Side-chain substitutions in a minibinder against a Bacteroidota iron chaperone

The starting design was a helical minibinder of 87 residues, modelled against an iron chaperone from Bacteroidota (the target sequence may represent one domain of the protein).

Target: MNKTYKTIDEYIDLQEPRVRSVLERVRKAISKAAPNATETISYAMPTFKYYGYLVHFAVFKNHIGLYPSPDVIVAFEEELKEYKTSKKAVQFLLHKPIPYDLIANITKFRVKQNYDKAKKI

Starting design: QNKLEVHPNQIIEFLYLMVSGKEKLTLQEKLDYMEMRLDASENRFKDLMEEADNSPENKRYGRQIRKELRKLKREIKKTEREIKAAQ

In silico complex, binder last:
Amino acid sequence: MNKTYKTIDEYIDLQEPRVRSVLERVRKAISKAAPNATETISYAMPTFKYYGYLVHFAVFKNHIGLYPSPDVIVAFEEELKEYKTSKKAVQFLLHKPIPYDLIANITKFRVKQNYDKAKKI
Amino acid sequence: QNKLEVHPNQIIEFLYLMVSGKEKLTLQEKLDYMEMRLDASENRFKDLMEEADNSPENKRYGRQIRKELRKLKREIKKTEREIKAAQ
């Protein structure tokens, strides 16, 4: 698997047209919640960084995968009850409404975690 | 030069300590990223195999990808044991 995207723009542009709007909305929810984060591609996935890796996301055939830290999945357990989760992932089905506000709140939580860790709180 | 005769577990423990002092990623962070990679790779593989025909070539690719996924799973278990041993 040596093919990689260089930018989030490239990643989204190479997806089927039907998911591009959803991907841009996920990207925007994250960027607004983390205005000082930078964009990159890591592990062949759209990635935001702020004092280290912040969040990753990817699109699959039937869902969006969001990849926050393990603490987020535990910390947001109640808000995530209706979604399929694993140790490192949350799945949002493409045929259902995407919870952009929840994604933003998860991102804000991660911004605070990374900031506090970098300042040794 | 003479090589040091050191038990393999002592080498692993020494390298673990040196990594935590030299590298930004803790052993736990490395584990977290490997688990993320596993989840994403399994989902991509599922999607790929749903679209692949039953040609011998695609069956061979499927076997190779499963082999790589098993390697990643083994590395995750190894890293989990290293974390537990360092407690």
């Amino acid at each position: 698997m040596n093919k990689t995207y260089k930018t989030i723009d490239e990643y989204i542009d190479l997806q089927e047209p039907r998911v591009r709007s959803v991907l841009e909305r996920v990207r925007k929810a994250i960027s607004k919640a983390a205005p000082n984060a930078t964009e990159t591609i890591s592990y062949a996935m759209p990635t935001f960084k702020y004092y280290g890796y912040l969040v990753h996301f990817a699109v699959f055939k039937n869902h969006i995968g969001l990849y926050p830290s393990p603490d987020v999945i535990v910390a947001f357990e109640e808000e995530l009850k209706e979604y399929k989760t694993s140790k490192k992932a949350v799945q949002f089905l493409l045929h259902k409404p995407i919870p952009y506000d929840l994604i933003a709140n998860i991102t804000k939580f991660r911004v605070k975690q990374n900031y506090d860790k970098a300042k040794k709180i | 030069q003479n090589k040091l005769e050191v038990h393999p577990n002592q080498i692993i423990e020494f390298l673990y300590l040196m990594v935590s002092g030299k590298e930004k990623l803790t052993l736990q962070e490395k584990l977290d990223y490997m688990e993320m990679r596993l989840d994403a790779s399994e989902n991509r593989f599922k999607d790929l195999m749903e679209e692949a025909d039953n040609s011998p070539e695609n069956k061979r690719y499927g076997r190779q990808i499963r082999k790589e996924l098993r390697k990643l799973k083994r590395e995750i278990k190894k890293t989990e044991r290293e974390i537990k041993a360092a407690q």

The binder lay with its second helix across the target's strands and adjoining loops. In the middle of this helix, Tyr33, Met36, Arg37 and Ala40 covered a largely hydrophobic target patch comprising Tyr43, Met45, Tyr53, His56 and Tyr67. Binder Asp39 formed hydrogen bonds with target Tyr67 and Ser86, while other acidic side chains met target Lys61, Lys87, Lys88 and Lys117.

All structures and binding effects described here were computed rather than measured, and may be mistaken. Each candidate carried one substitution in the reference, meaning the best design up to that point, and was compared with it.

1. Arg37Phe replaced a second-helix arginine that lay against target Tyr43. The candidate was predicted to bind more tightly and became the reference. Phe37 contacted target Met1 as well as Tyr43, the binder shifted on the target, and binder Arg44 gained a hydrogen bond to the backbone of target Tyr43. An aromatic ring probably suited this nonpolar surface better than a charged side chain, although the shift may also have contributed.

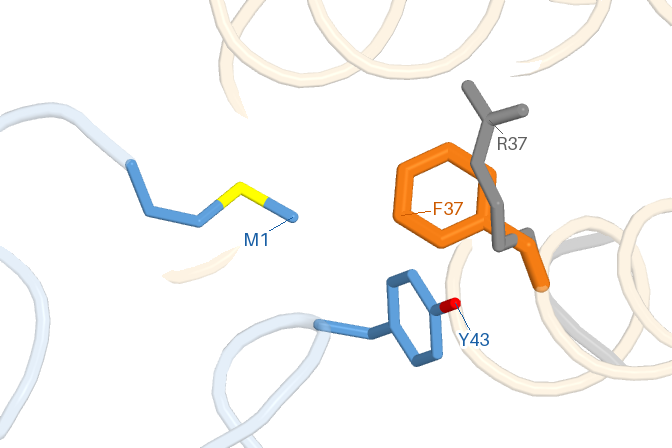
Arg37Phe beside target Met1 and Tyr43, with the old side chain gray, the new one orange and target residues blue. Dashes in these pictures mark polar contacts in a single prediction; the discussion ignores those that don't recur across predictions.

2. Asp39Arg reversed the charge of a second-helix residue that rested against target Tyr67 and hydrogen-bonded to it. The substitution was predicted to be strongly deleterious. No reliable binding arrangement emerged, so new contacts could not be assigned. A long, positive side chain was probably a poor fit for a site so close to target Lys87 and Lys88.

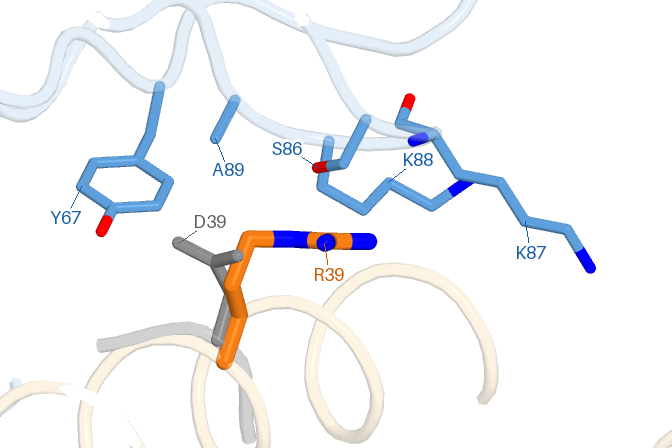
Asp39Arg laid onto the reference pose, with target Tyr67, Ser86, Lys87, Lys88 and Ala89.

3. Tyr33His put a smaller, more polar ring in place of a second-helix tyrosine that contacted target Tyr53. The predicted effect was neutral, and Tyr33 was retained. His33 kept that contact and also reached target Tyr43, forming a hydrogen bond. Binder Met18 and Glu23 gained contacts with the same pair of tyrosines, but binder Asp32, Glu35 and Arg44 each lost an interaction. The gains and losses may have cancelled.

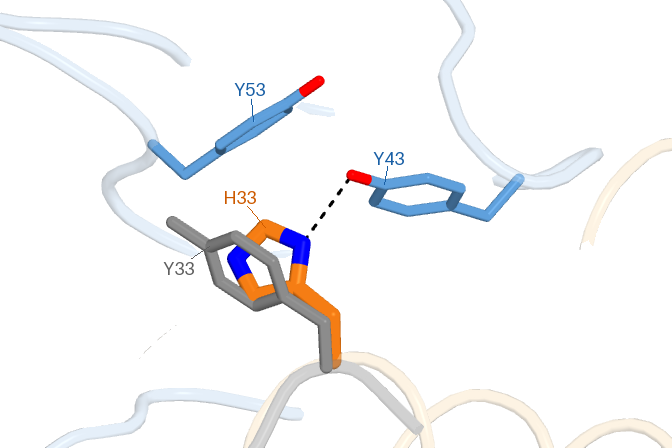
Tyr33His with target Tyr43 and Tyr53.

4. Asn2Phe altered a loop residue near the binder's amino terminus that only grazed target Tyr5. Predicted binding was essentially unchanged. Phe2 found no lasting partner on the target, so its added hydrophobic surface apparently went unused.

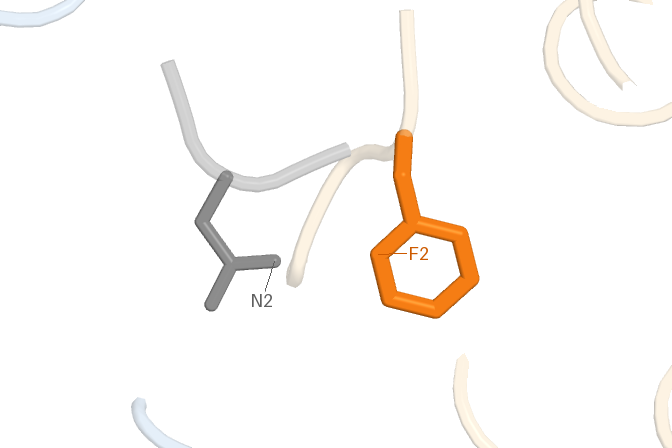
Asn2Phe, with the earlier binder laid onto the new pose and no target residue near enough to draw.

5. Glu5Gln removed the charge from a first-helix residue that, in the reference, touched target Tyr5 and hydrogen-bonded to it. This was predicted to be harmless but no improvement. Gln5 merely brushed target Gln15, and binder Arg44 lost its bond to the backbone of target Tyr43. Neither hydrogen bond appeared to be essential.

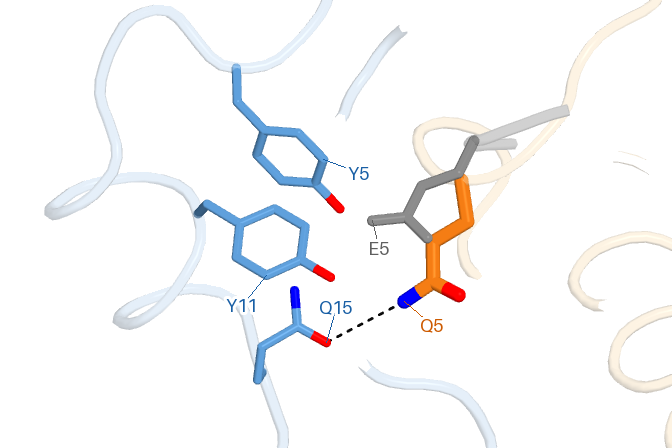
Glu5Gln with target Tyr5, Tyr11 and Gln15.

6. Ala40Pro changed a small residue in the middle of the second helix, where it sat against target Met45. The candidate was predicted to bind much more weakly. Pro40 touched target Met45 and Tyr67, but the binder moved, and contacts were lost between binder Met36 and target Met45 and between binder Asp32 and target Pro70. Proline cannot donate a backbone hydrogen bond and probably distorted the main binding helix.

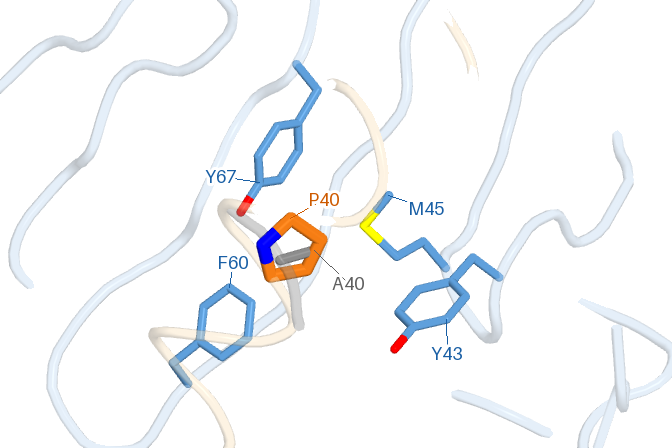
Ala40Pro with target Tyr43, Met45, Phe60 and Tyr67.

7. Glu13Ser shortened a first-helix side chain that made only glancing contact with target Met1 and Asn2. The substitution was predicted to be neutral. Ser13 had no persistent contact with the target, suggesting that the glutamate had contributed little.

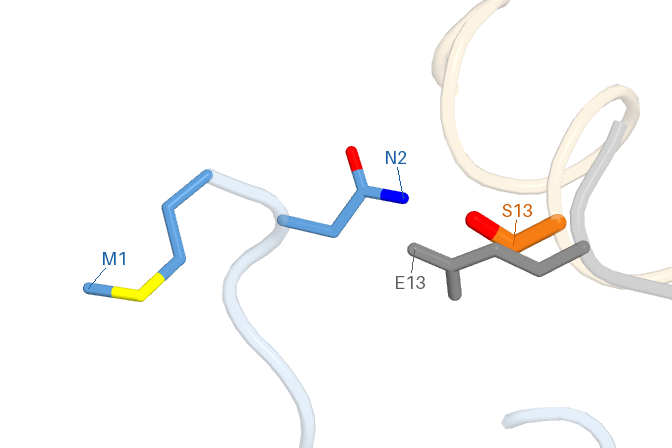
Glu13Ser near target Met1 and Asn2.

8. Asn9Asp added a negative charge to the first helix, at a residue that lightly touched target Asn2. Predicted binding stayed about the same. Asp9 lay against target Met1, but a contact with the very end of the target chain seemed to be of little value.

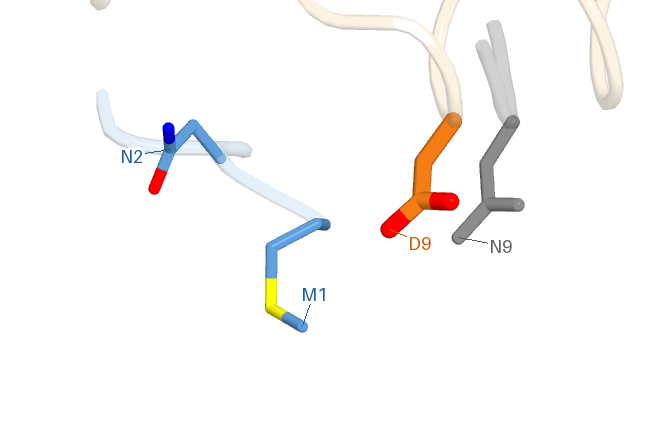
Asn9Asp near target Met1 and Asn2.

9. Asp47Asn neutralized a second-helix aspartate that lay against target Lys61 and accepted a hydrogen bond from its backbone. The substitution was predicted to be harmful. Asn47 still touched the lysine, but the hydrogen bond was gone. Because the two side chains are nearly the same size, the loss probably reflected the weaker acceptor and the missing negative charge.

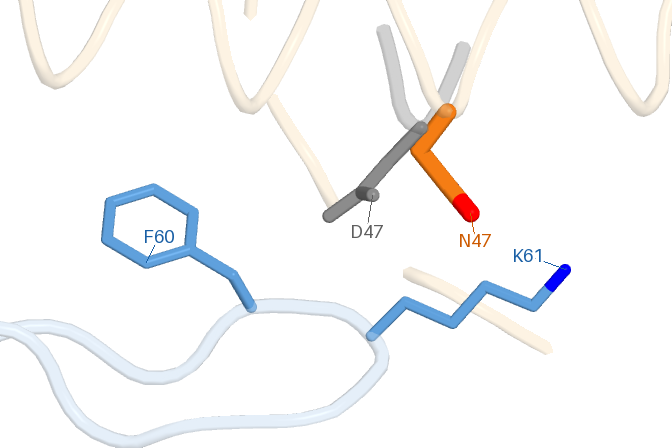
Asp47Asn with target Phe60 and Lys61.

10. Asp47Leu placed a hydrophobic side chain at the same position, in place of the aspartate bonded to the backbone of target Lys61. Much weaker binding was predicted. Leu47 remained against the lysine but could not accept a hydrogen bond, and binder Arg44 lost its bond to target Tyr43. The leucine may have covered a backbone amide while leaving it without a partner.

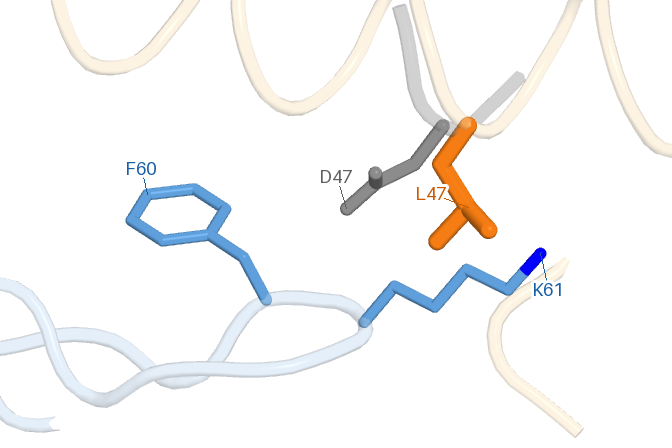
Asp47Leu with target Phe60 and Lys61.

11. Glu80Lys reversed the charge of a third-helix residue that formed a salt bridge with target Lys87. The change was predicted to be neutral, even though it left Lys80 close to the like charge of target Lys87. Flexible side chains at the edge of an interface can be screened by water, which may explain the tolerance.

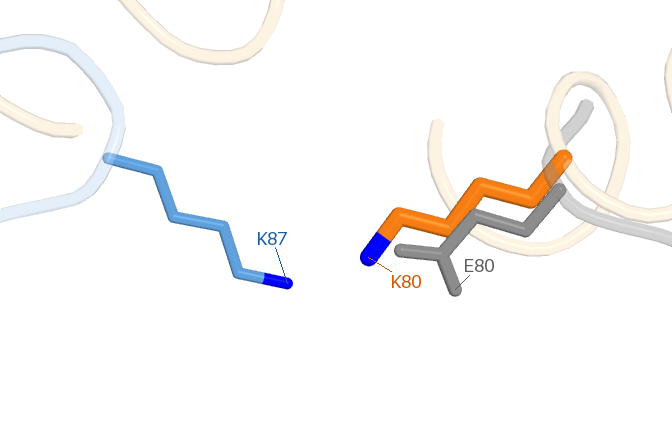
Glu80Lys beside target Lys87.

12. Asp47Ser exchanged the aspartate that engaged the backbone of target Lys61 for a smaller, uncharged polar residue. The candidate was predicted to bind more weakly. Ser47 scarcely reached the lysine and made no hydrogen bond to it, suggesting that a short hydroxyl side chain could not stand in for the carboxylate.

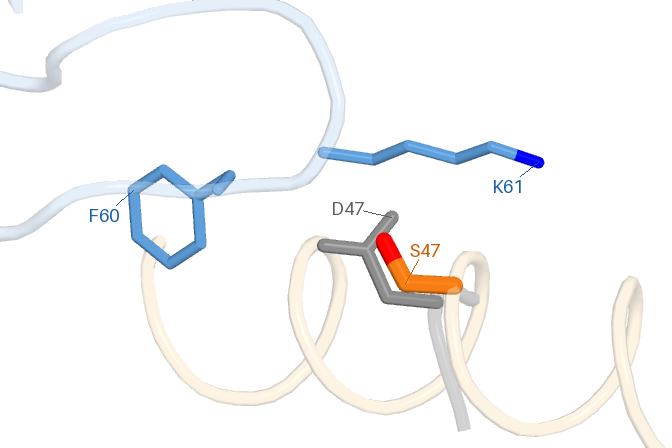
Asp47Ser with target Phe60 and Lys61.

13. Ala40Trp introduced a large aromatic side chain where alanine had contacted only target Met45. The substitution was predicted to be beneficial, and this candidate, which also carried Phe37, became the reference. Trp40 spread across target Ala44, Met45 and Phe60, while binder Met18, Glu23 and Tyr33 gained contacts with target Tyr43. Binder Arg44 lost its contact with target Phe60 and its hydrogen bonds to the backbone of target Tyr43 and Ala44. The indole probably covered enough hydrophobic surface to outweigh those losses.

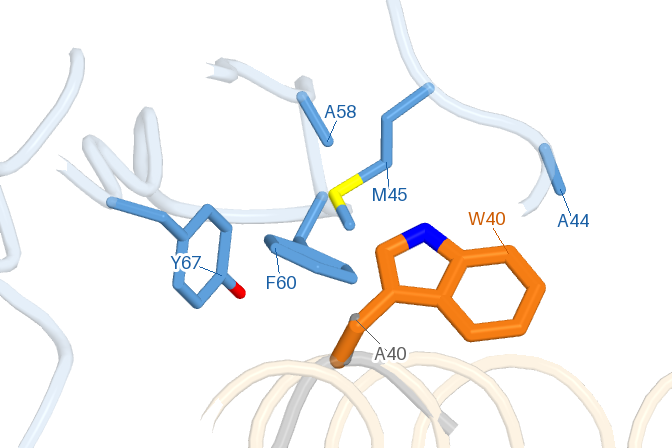
Ala40Trp with target Ala44, Met45, Ala58, Phe60 and Tyr67.

14. Tyr33His was tested again in the new reference, where the tyrosine touched both target Tyr43 and Tyr53. It was once more predicted to be neutral. His33 preserved both contacts and hydrogen-bonded to target Tyr43, and binder Glu51 no longer lay near the like charge of target Glu16. Either ring seemed adequate at this position, and the tyrosine was kept.

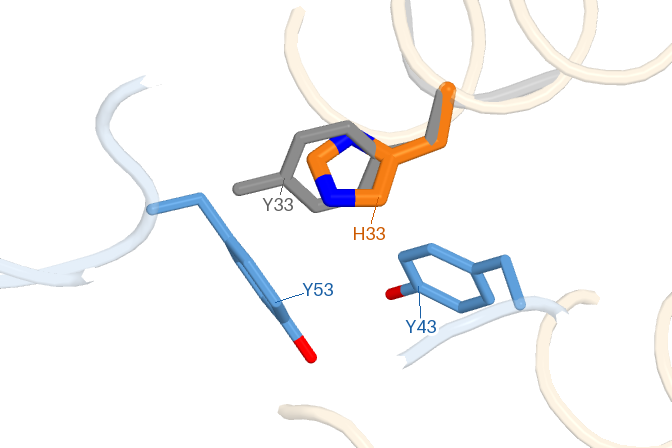
Tyr33His in the Trp40 background, with target Tyr43 and Tyr53.

15. Glu29Asp shortened an acidic residue early in the second helix. Its salt bridge with target Lys117 in the starting design had dwindled to a faint contact in the reference. The shortening was predicted to be harmless, without any gain. Asp29 did not engage the target consistently, but there had probably been little to lose.

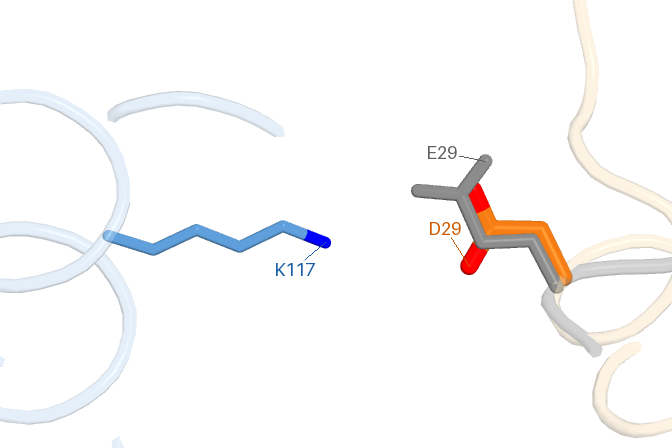
Glu29Asp near target Lys117.

16. Glu50Arg reversed the charge of a second-helix residue that formed a salt bridge with target Lys61. No appreciable change in binding was predicted. Arg50 lay alongside the lysine without the salt bridge. That pairing thus seemed to matter less than the way binder Asp47 engaged the same lysine.

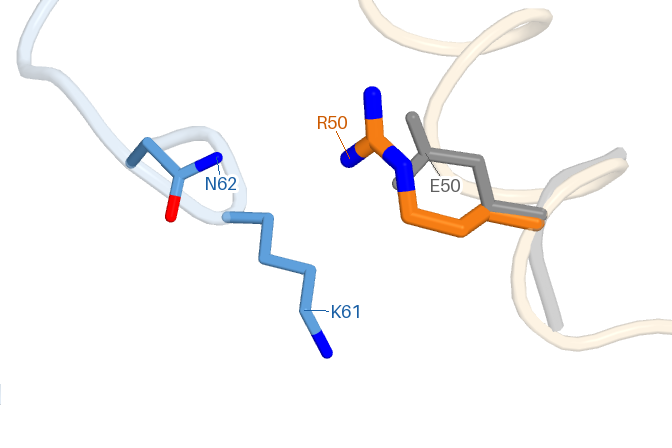
Glu50Arg with target Lys61 and Asn62.

17. Glu13Ala trimmed the first-helix glutamate, which now only skimmed target Asn2. Like serine earlier, alanine was predicted to be neutral. Ala13 touched target Met1, but the position appeared too peripheral to influence binding.

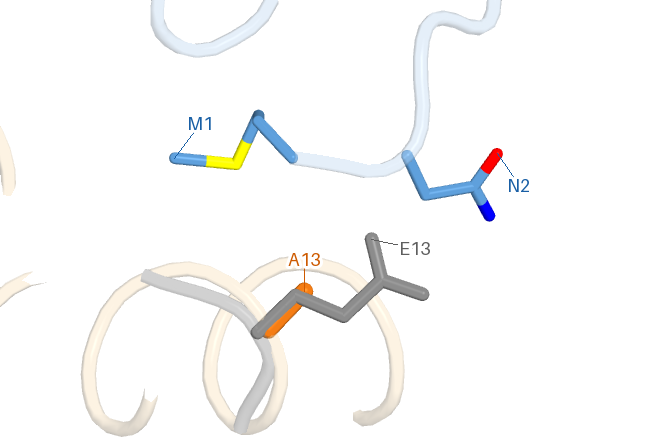
Glu13Ala near target Met1 and Asn2.

18. Leu25Phe enlarged a residue in the loop before the second helix that had no regular contact with the target. The candidate was predicted to bind about as tightly as the reference. Phe25 reached target Tyr53, binder Glu23 hydrogen-bonded to that tyrosine, and binder Tyr33 gained a hydrogen bond to target His56. Binder Glu80 lost its salt bridge with target Lys87. The contacts did not explain why these additions brought no predicted benefit.

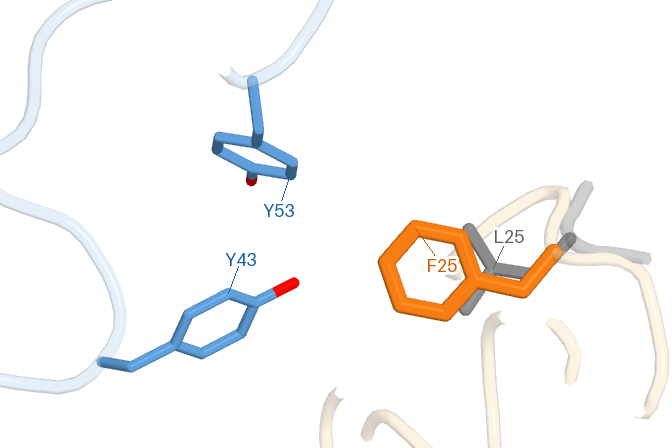
Leu25Phe with target Tyr43 and Tyr53.

19. Asp47Gln put a longer, neutral amide in place of the aspartate hydrogen-bonded to the backbone of target Lys61. The substitution was predicted to be strongly deleterious. Gln47 kept the hydrogen bond, and binder Arg44 gained contacts with target Val59 and Phe60. However, binder Asn43 lost contact with target His63, and binder Glu50 lost its salt bridge with target Lys61. The hydrogen bond alone was therefore insufficient. Taken together, the four replacements suggested that the site required both the negative charge and the short reach of aspartate.

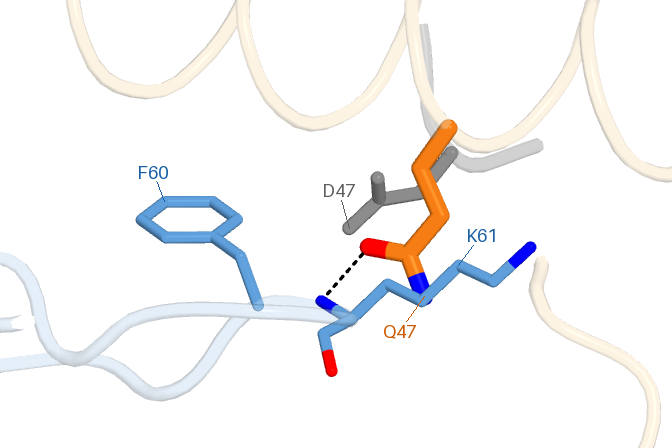
Asp47Gln with target Phe60 and Lys61.

The best design overall was candidate 13, which carried Arg37Phe and Ala40Trp. It was predicted to bind much more tightly than the starting design, and its interface was modelled with confidence.

Final design: QNKLEVHPNQIIEFLYLMVSGKEKLTLQEKLDYMEMFLDWSENRFKDLMEEADNSPENKRYGRQIRKELRKLKREIKKTEREIKAAQ

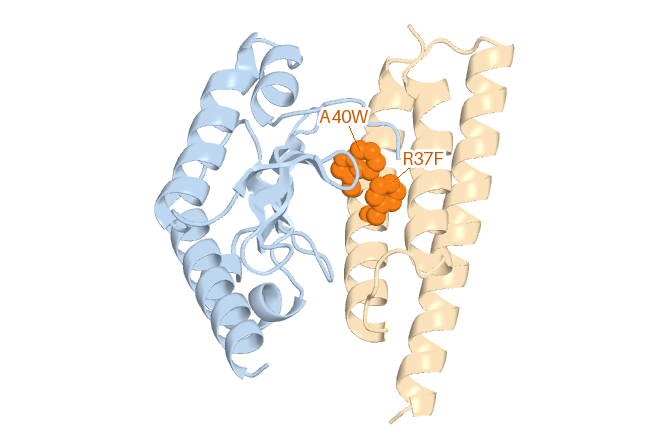
The final complex, with the target pale blue, the binder pale orange and the side chains that differ from the start shown as orange spheres.

The predictions favored a binder whose second helix combined an aromatic center with well-placed short acidic side chains. Phenylalanine was preferred at binder position 37, against target Tyr43, and tryptophan at position 40, over target Ala44, Met45 and Phe60. Position 33 accepted either tyrosine or histidine beside target Tyr43 and Tyr53. Binder Met36 also lay at the center of this patch, although it was never varied. Aspartate was favored at position 47, facing the backbone of target Lys61, and at position 39, facing target Tyr67, where only arginine was tried in its place.

The predictions argued against proline within the binding helix, arginine at position 39, and uncharged replacements at position 47, particularly leucine and glutamine. The substitutions tested at the binder's amino terminus, in its first helix, at loop position 25 and at the outlying acidic positions 29, 50 and 80 made little difference to predicted binding.